User: The target is the transcriptional regulator MraZ from Alphaproteobacteria.

Target sequence: MSDYFISCALNAIDGKNRLSIPADYRQVIFARTATKDLRLAPSRNATCLVGFDRDRPDQLMADHRARFASENSRERDRDATQIFSGMVPLTIDDAGRVVLPPVLKRLRKIEGHAFFIGLGDYFEIWDPWVYLATDDADEVALETLREELLARKLPIDGPPA

Starting nanobody, numbered sequentially along the chain: QVQLVESGGGLVQTGDSLRLSCAASGRTDVIAGMGWFRQAPGKERELVAAIKLVNSKTYYADFAKGRFTISRDNAKNMLYLRMSSLKPEDTAVYYCAAIEGFKRPTDAERYDYWGQGTQVTVSS

In silico complex, binder last:
Amino acid sequence: MSDYFISCALNAIDGKNRLSIPADYRQVIFARTATKDLRLAPSRNATCLVGFDRDRPDQLMADHRARFASENSRERDRDATQIFSGMVPLTIDDAGRVVLPPVLKRLRKIEGHAFFIGLGDYFEIWDPWVYLATDDADEVALETLREELLARKLPIDGPPA
Amino acid sequence: QVQLVESGGGLVQTGDSLRLSCAASGRTDVIAGMGWFRQAPGKERELVAAIKLVNSKTYYADFAKGRFTISRDNAKNMLYLRMSSLKPEDTAVYYCAAIEGFKRPTDAERYDYWGQGTQVTVSS
């Protein structure tokens, strides 16, 4: 049985900033923590959000300590800031949705749609058109997104007006 | 099915400017990129310029940089190539092409749709 975030999904964000978390992802979160709690943060590596269960910060802290063992330095504190300070706790509601904080949307240019990409231990949330414009985007995820946009009659040459 | 029709070719003199046009019709909603290629007699088809539609990022062959400009009229499904400071070595058949994928639009073999071409002849 896999307790990993896999596959991609495309969901609309409604007028109250509510976003459905994919059912598979909700199952992973619950399998790991027995809660509906998740964390979202701006990615350090790309123009997207990262998402994970409430227990993953323990591993992130362990990894941080391993990189900076026995040192108290400005570089250590800056690394921790980039990991933890922007992390927002959210709870998935009974309809399977979260309210996406407006600051996270603005920081990652997410407008009316969210493209989810599973990365095993965590997942990413992208604006679809930011993802399509990204140079090194994964070919399989790109094709999946293009097919989903076309099926919904959404444009692939830029965000809808 | 996407159809591409080029226009604007012809005979010009060294130093002249010329604007090529390409009208796209049919299933244009599947197009992710467009480009201009050229082929002189006895030579392989080569990139002139391409544009990735989602962000309007452009790509130019070295010979085209500073002299040629690719642009698109998003409302009319038109692709343009403005060519200035033309030289005899620019003489070729120019092709409009379109690609469905988000692969790099610089490789001719990745293009799914091609126009029939328009001749540009630059006299010395």

Reply: Every structure and effect described here comes from a computed prediction rather than a measurement.

User: The nanobody's D29, in CDR1, only grazes the target's L150 and I156. Is the D29P mutant a stronger or weaker binder than the starting design?

Reply: Weaker, by prediction. The mutant has no reliable placement on the target. Proline restricts the backbone and removes a negative charge, and either might matter.

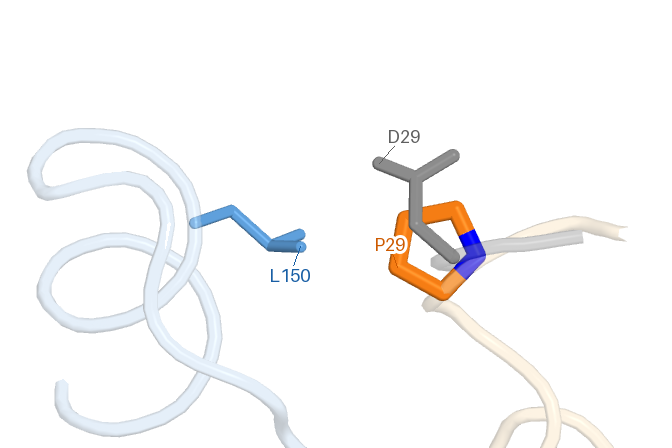
D29P beside target L150, with the old side chain gray, the new one orange and target residues blue. Dashes in these pictures mark polar contacts in a single prediction; only those that persist from model to model count as bonds in the text.

User: L53, in CDR2, rests against the target's D157. Is L53R a neutral change for binding?

Reply: No, it is predicted to be detrimental, and the binding mode becomes uncertain. Arginine could in principle pair with aspartate, but this spot may need nonpolar packing more than another charge.

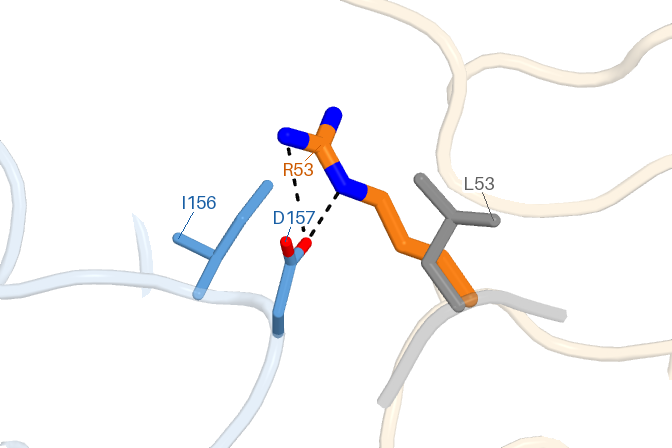
L53R with target I156 and D157.

User: Back at D29, on the fringe of target L150 and I156, what does D29S do to the strength of the complex?

Reply: It weakens the modelled complex and leaves no dependable pose. Serine and proline both remove the acidic group, which may therefore be useful, though such faint contacts don't show why.

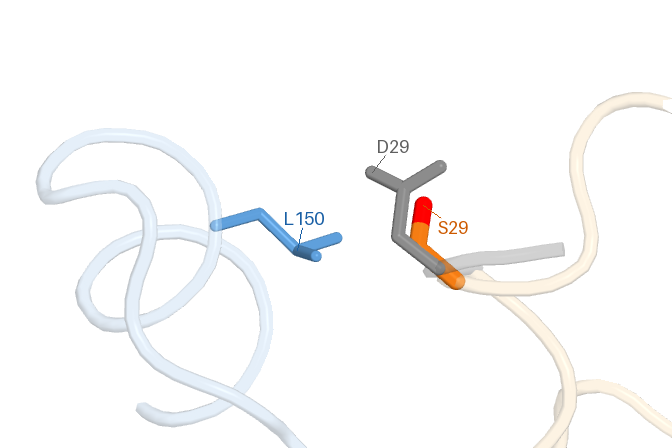
D29S near target L150.

User: If L53I were made, replacing the leucine against target D157, would binding suffer?

Reply: Yes, predicted binding suffers badly, with no convincing arrangement of the two proteins. Isoleucine is just as nonpolar but branches closer to the backbone, so shape probably matters here.

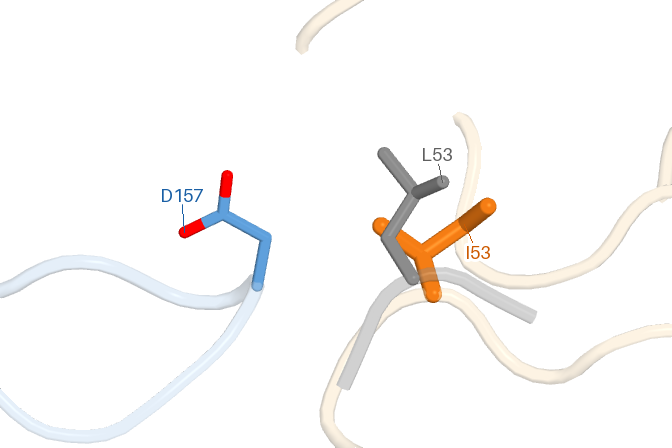
L53I next to target D157.

User: K52, in CDR2, brushes the target's L132 and A133. Is the K52W mutant stronger or weaker?

Reply: Much weaker in the prediction, and its position on the target is unresolved. A rigid double ring may not fit where a slender, charged lysine does.

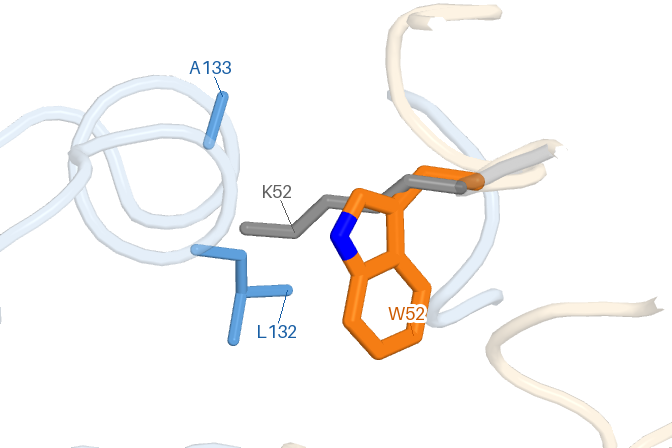
K52W, laid onto the earlier design's pose, with target L132 and A133.

User: L53 touches target D157, while F102 in CDR3 lies against target L132, R146 and I156. Is L53K+F102M neutral?

Reply: No, the pair is predicted to be harmful, and no trustworthy pose emerges. Lysine adds a charge, as arginine does at 53, and methionine gives up an aromatic face, but their effects can't be separated. The starting sequence remains the working design.

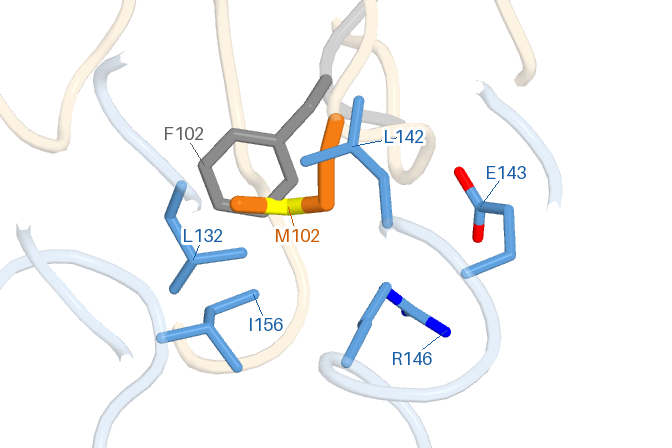
The F102M change with target L132, L142, E143, R146 and I156.

User: V30, in CDR1, makes only glancing contact with target L150 and I156. What does V30I do to the complex?

Reply: It is predicted to strengthen it, so V30I enters the working design. I30 makes a backbone hydrogen bond to the target's R146. The extra carbon plausibly settles the loop against that helix.

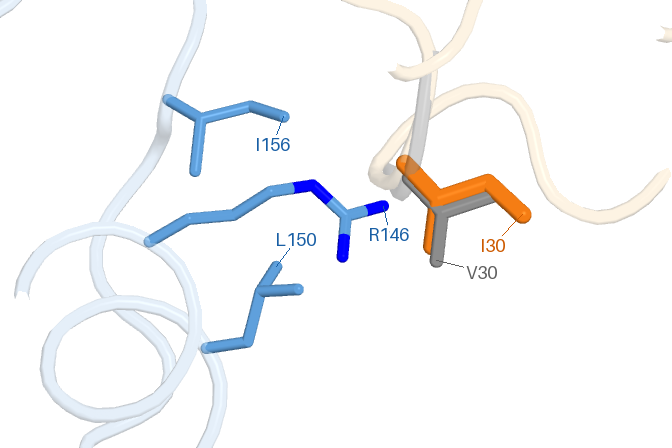
V30I with target R146, L150 and I156.

User: N55, in CDR2, sits against the target's A133. Would binding suffer with N55R?

Reply: Yes, it is expected to suffer, and the mutant can't be placed with confidence. A long, charged side chain may be hard to accommodate so close to the target's helix.

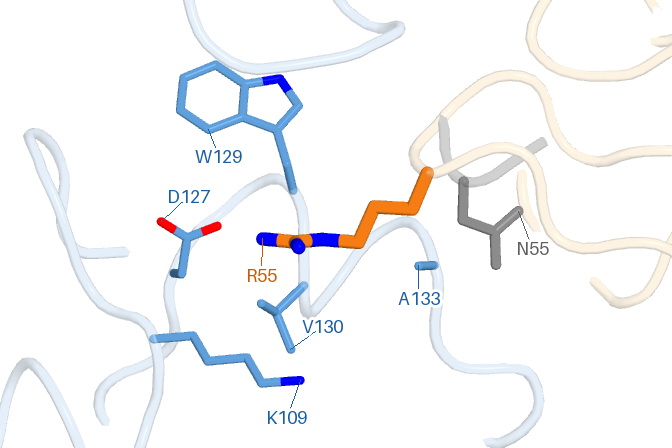
N55R with target K109, D127, W129, V130 and A133.

User: K57, also in CDR2, forms a salt bridge with the target's D135. Is K57W stronger or weaker than the working design?

Reply: Far weaker, as computed, with no clear binding mode. Tryptophan can't supply the positive charge, which suggests that this salt bridge is an important anchor, although added bulk could also hurt.

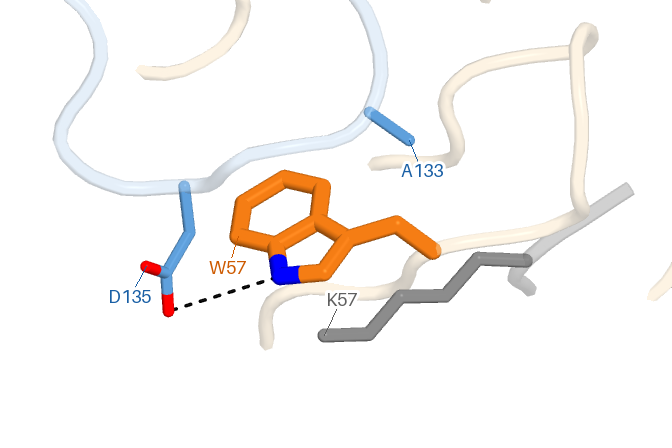
K57W with target A133 and D135.

User: E100, in CDR3, has a salt bridge with the target's R146. Is E100L neutral?

Reply: No, it is predicted to be beneficial, and it joins V30I in the working design. L100 makes a backbone hydrogen bond to R146 in place of the salt bridge, while the nanobody's K52 loses a hydrogen bond to the backbone of target L132. Exposed salt bridges can be worth little, and leucine may fit better beside the acidic and nonpolar residues of this helix.

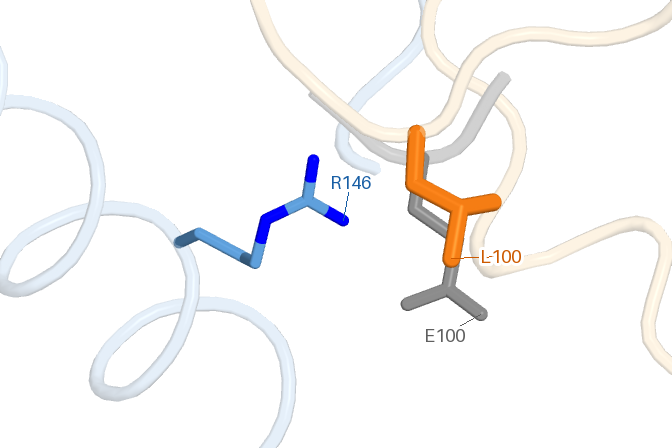
E100L beside target R146.

User: In the working design, K52 now forms a salt bridge with target D135. What does K52R do to the complex?

Reply: It greatly weakens the predicted complex, and the pose becomes unreliable. The positive charge is kept, so the site seems to need lysine's compact tip as well.

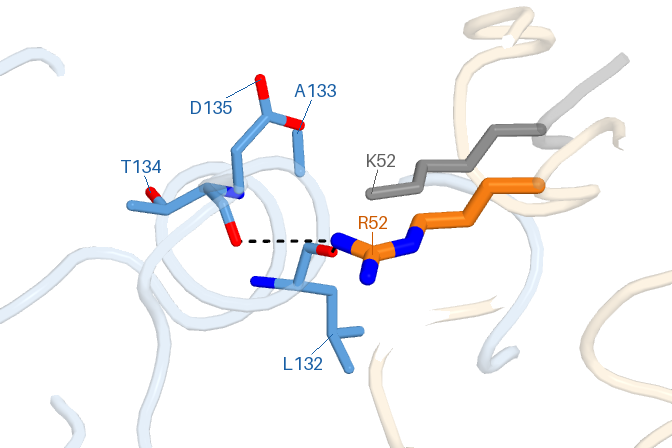
K52R with target L132, A133, T134 and D135.

User: If K52F replaced that same partner of target D135, would binding suffer?

Reply: Yes, severely, according to the prediction, which finds no credible placement. Phenylalanine can't pair with aspartate, and its ring probably crowds the site.

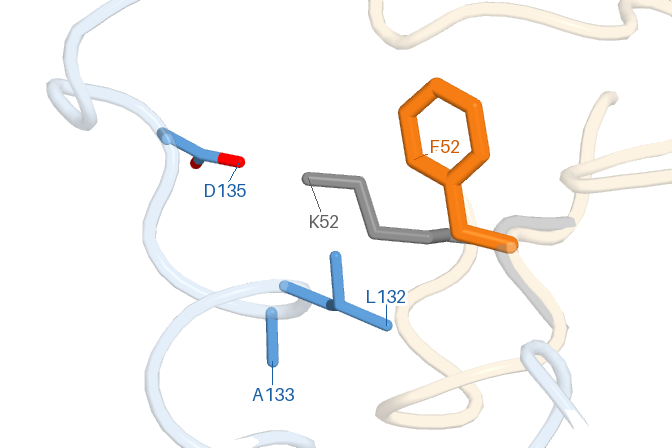
K52F, laid onto the earlier design's pose, with target L132, A133 and D135.

User: L100 has its backbone hydrogen bond to target R146. Is the L100V mutant stronger or weaker?

Reply: Weaker, in the model. The hydrogen bond survives, and the nanobody's K103 even gains a salt bridge with target E139, so the contacts don't explain the drop. Leucine's longer reach may suit the loop better, and it stays.

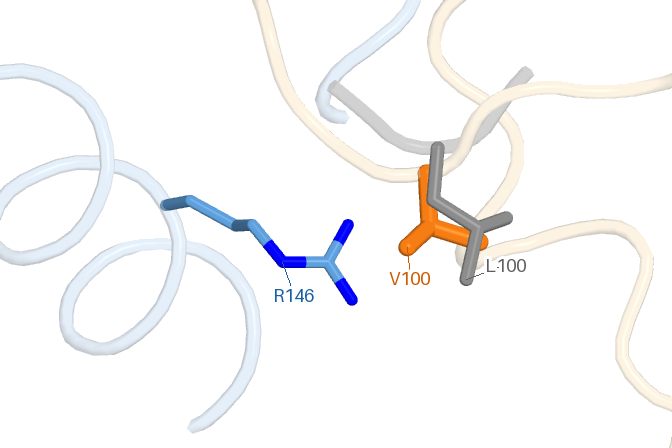
L100V beside target R146.

User: Is K52Y neutral, given the lysine's salt bridge to target D135?

Reply: No, it is predicted to be highly detrimental, with no settled pose. Tyrosine's hydroxyl can form hydrogen bonds, but that apparently doesn't replace a narrow, positively charged side chain.

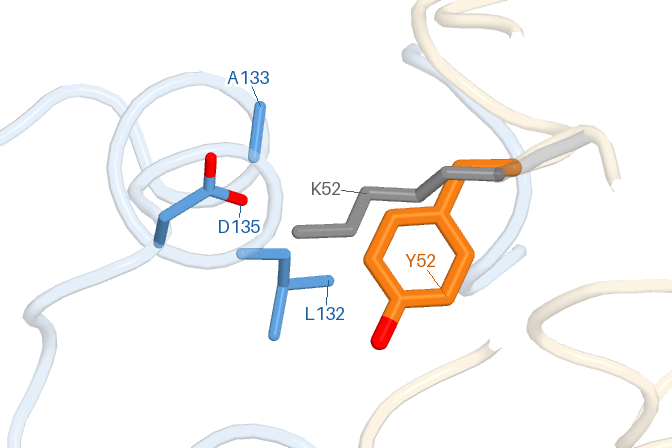
K52Y, laid onto the earlier design's pose, with target L132, A133 and D135.

User: G101, in CDR3, lies just within reach of target E143 and R146. What does G101L do to the complex?

Reply: It strengthens the computed complex and is carried forward. L101 nestles against target E139, L142 and E143, probably covering helix surface that glycine leaves bare. The nanobody's I30 now meets target L150, and K52 hydrogen bonds to the backbones of target L132 and A133. Meanwhile, F102 loses its packing against target L132, L142 and R146, so the gain may reflect a broader resettling of the interface.

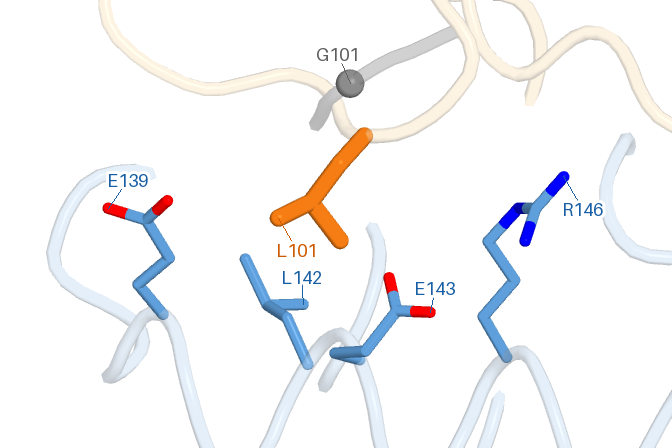
G101L with target E139, L142, E143 and R146.

User: D29 still skims target L150 and I156, and L53 still leans on target D157. Would binding suffer with D29E+L53F?

Reply: No, predicted binding actually improves, and both changes are kept. E29 has the same faint contacts, F53 lies against D157, and the nanobody's framework R72 regains the salt bridge to D157 seen in the starting design. Glutamate preserves the negative charge and phenylalanine offers a broad nonpolar face, but neither can be credited alone.

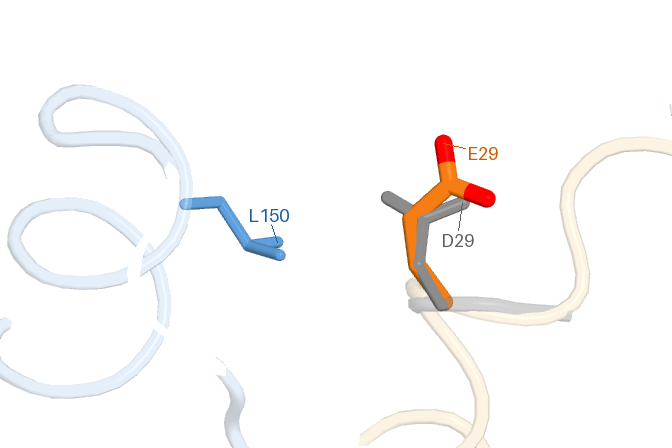
The D29E change near target L150.

User: Which design comes out best overall?

Reply: The one carrying D29E+V30I+L53F+E100L+G101L. It is predicted to bind far better than the start, and its interface is modelled with confidence.

Final sequence: QVQLVESGGGLVQTGDSLRLSCAASGRTEIIAGMGWFRQAPGKERELVAAIKFVNSKTYYADFAKGRFTISRDNAKNMLYLRMSSLKPEDTAVYYCAAILLFKRPTDAERYDYWGQGTQVTVSS

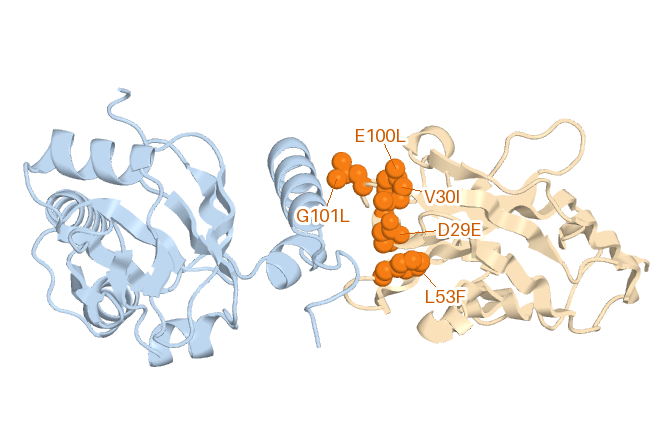
The whole final complex, with the target pale blue, the nanobody pale orange and side chains that differ from the start as orange spheres.

User: What does this target want from a binder?

Reply: The predictions favor positive charges facing its acidic residues, with well-fitted nonpolar side chains between them. In CDR2, they favor lysines at 52 and 57, both pairing with target D135, which also takes a hydrogen bond from the nanobody's Y59. V54 covers target W129, L132, A133 and D157, and the compact N55 meets A133. Target D157 pairs with the nanobody's R72 and rests against leucine or, alongside E29, phenylalanine at 53.

Along the target's helix from E139 to L150, the predictions favor isoleucine at 30 and leucines at 100 and 101. I30 and L100 make backbone hydrogen bonds to target R146, while L101 supplies packing. The nanobody's K103 contacts target L142 and the A137 backbone, and R104 and R110 pair with target E139, though these three are untested by any change.

The predictions argue against aromatic residues or arginine at 52, tryptophan at 57, arginine at 55, isoleucine or arginine at 53, valine at 100, and proline or serine in place of the acid at 29. Similar chemistry is no guarantee, since K52R, L53I and L100V are all conservative changes and all lower predicted binding.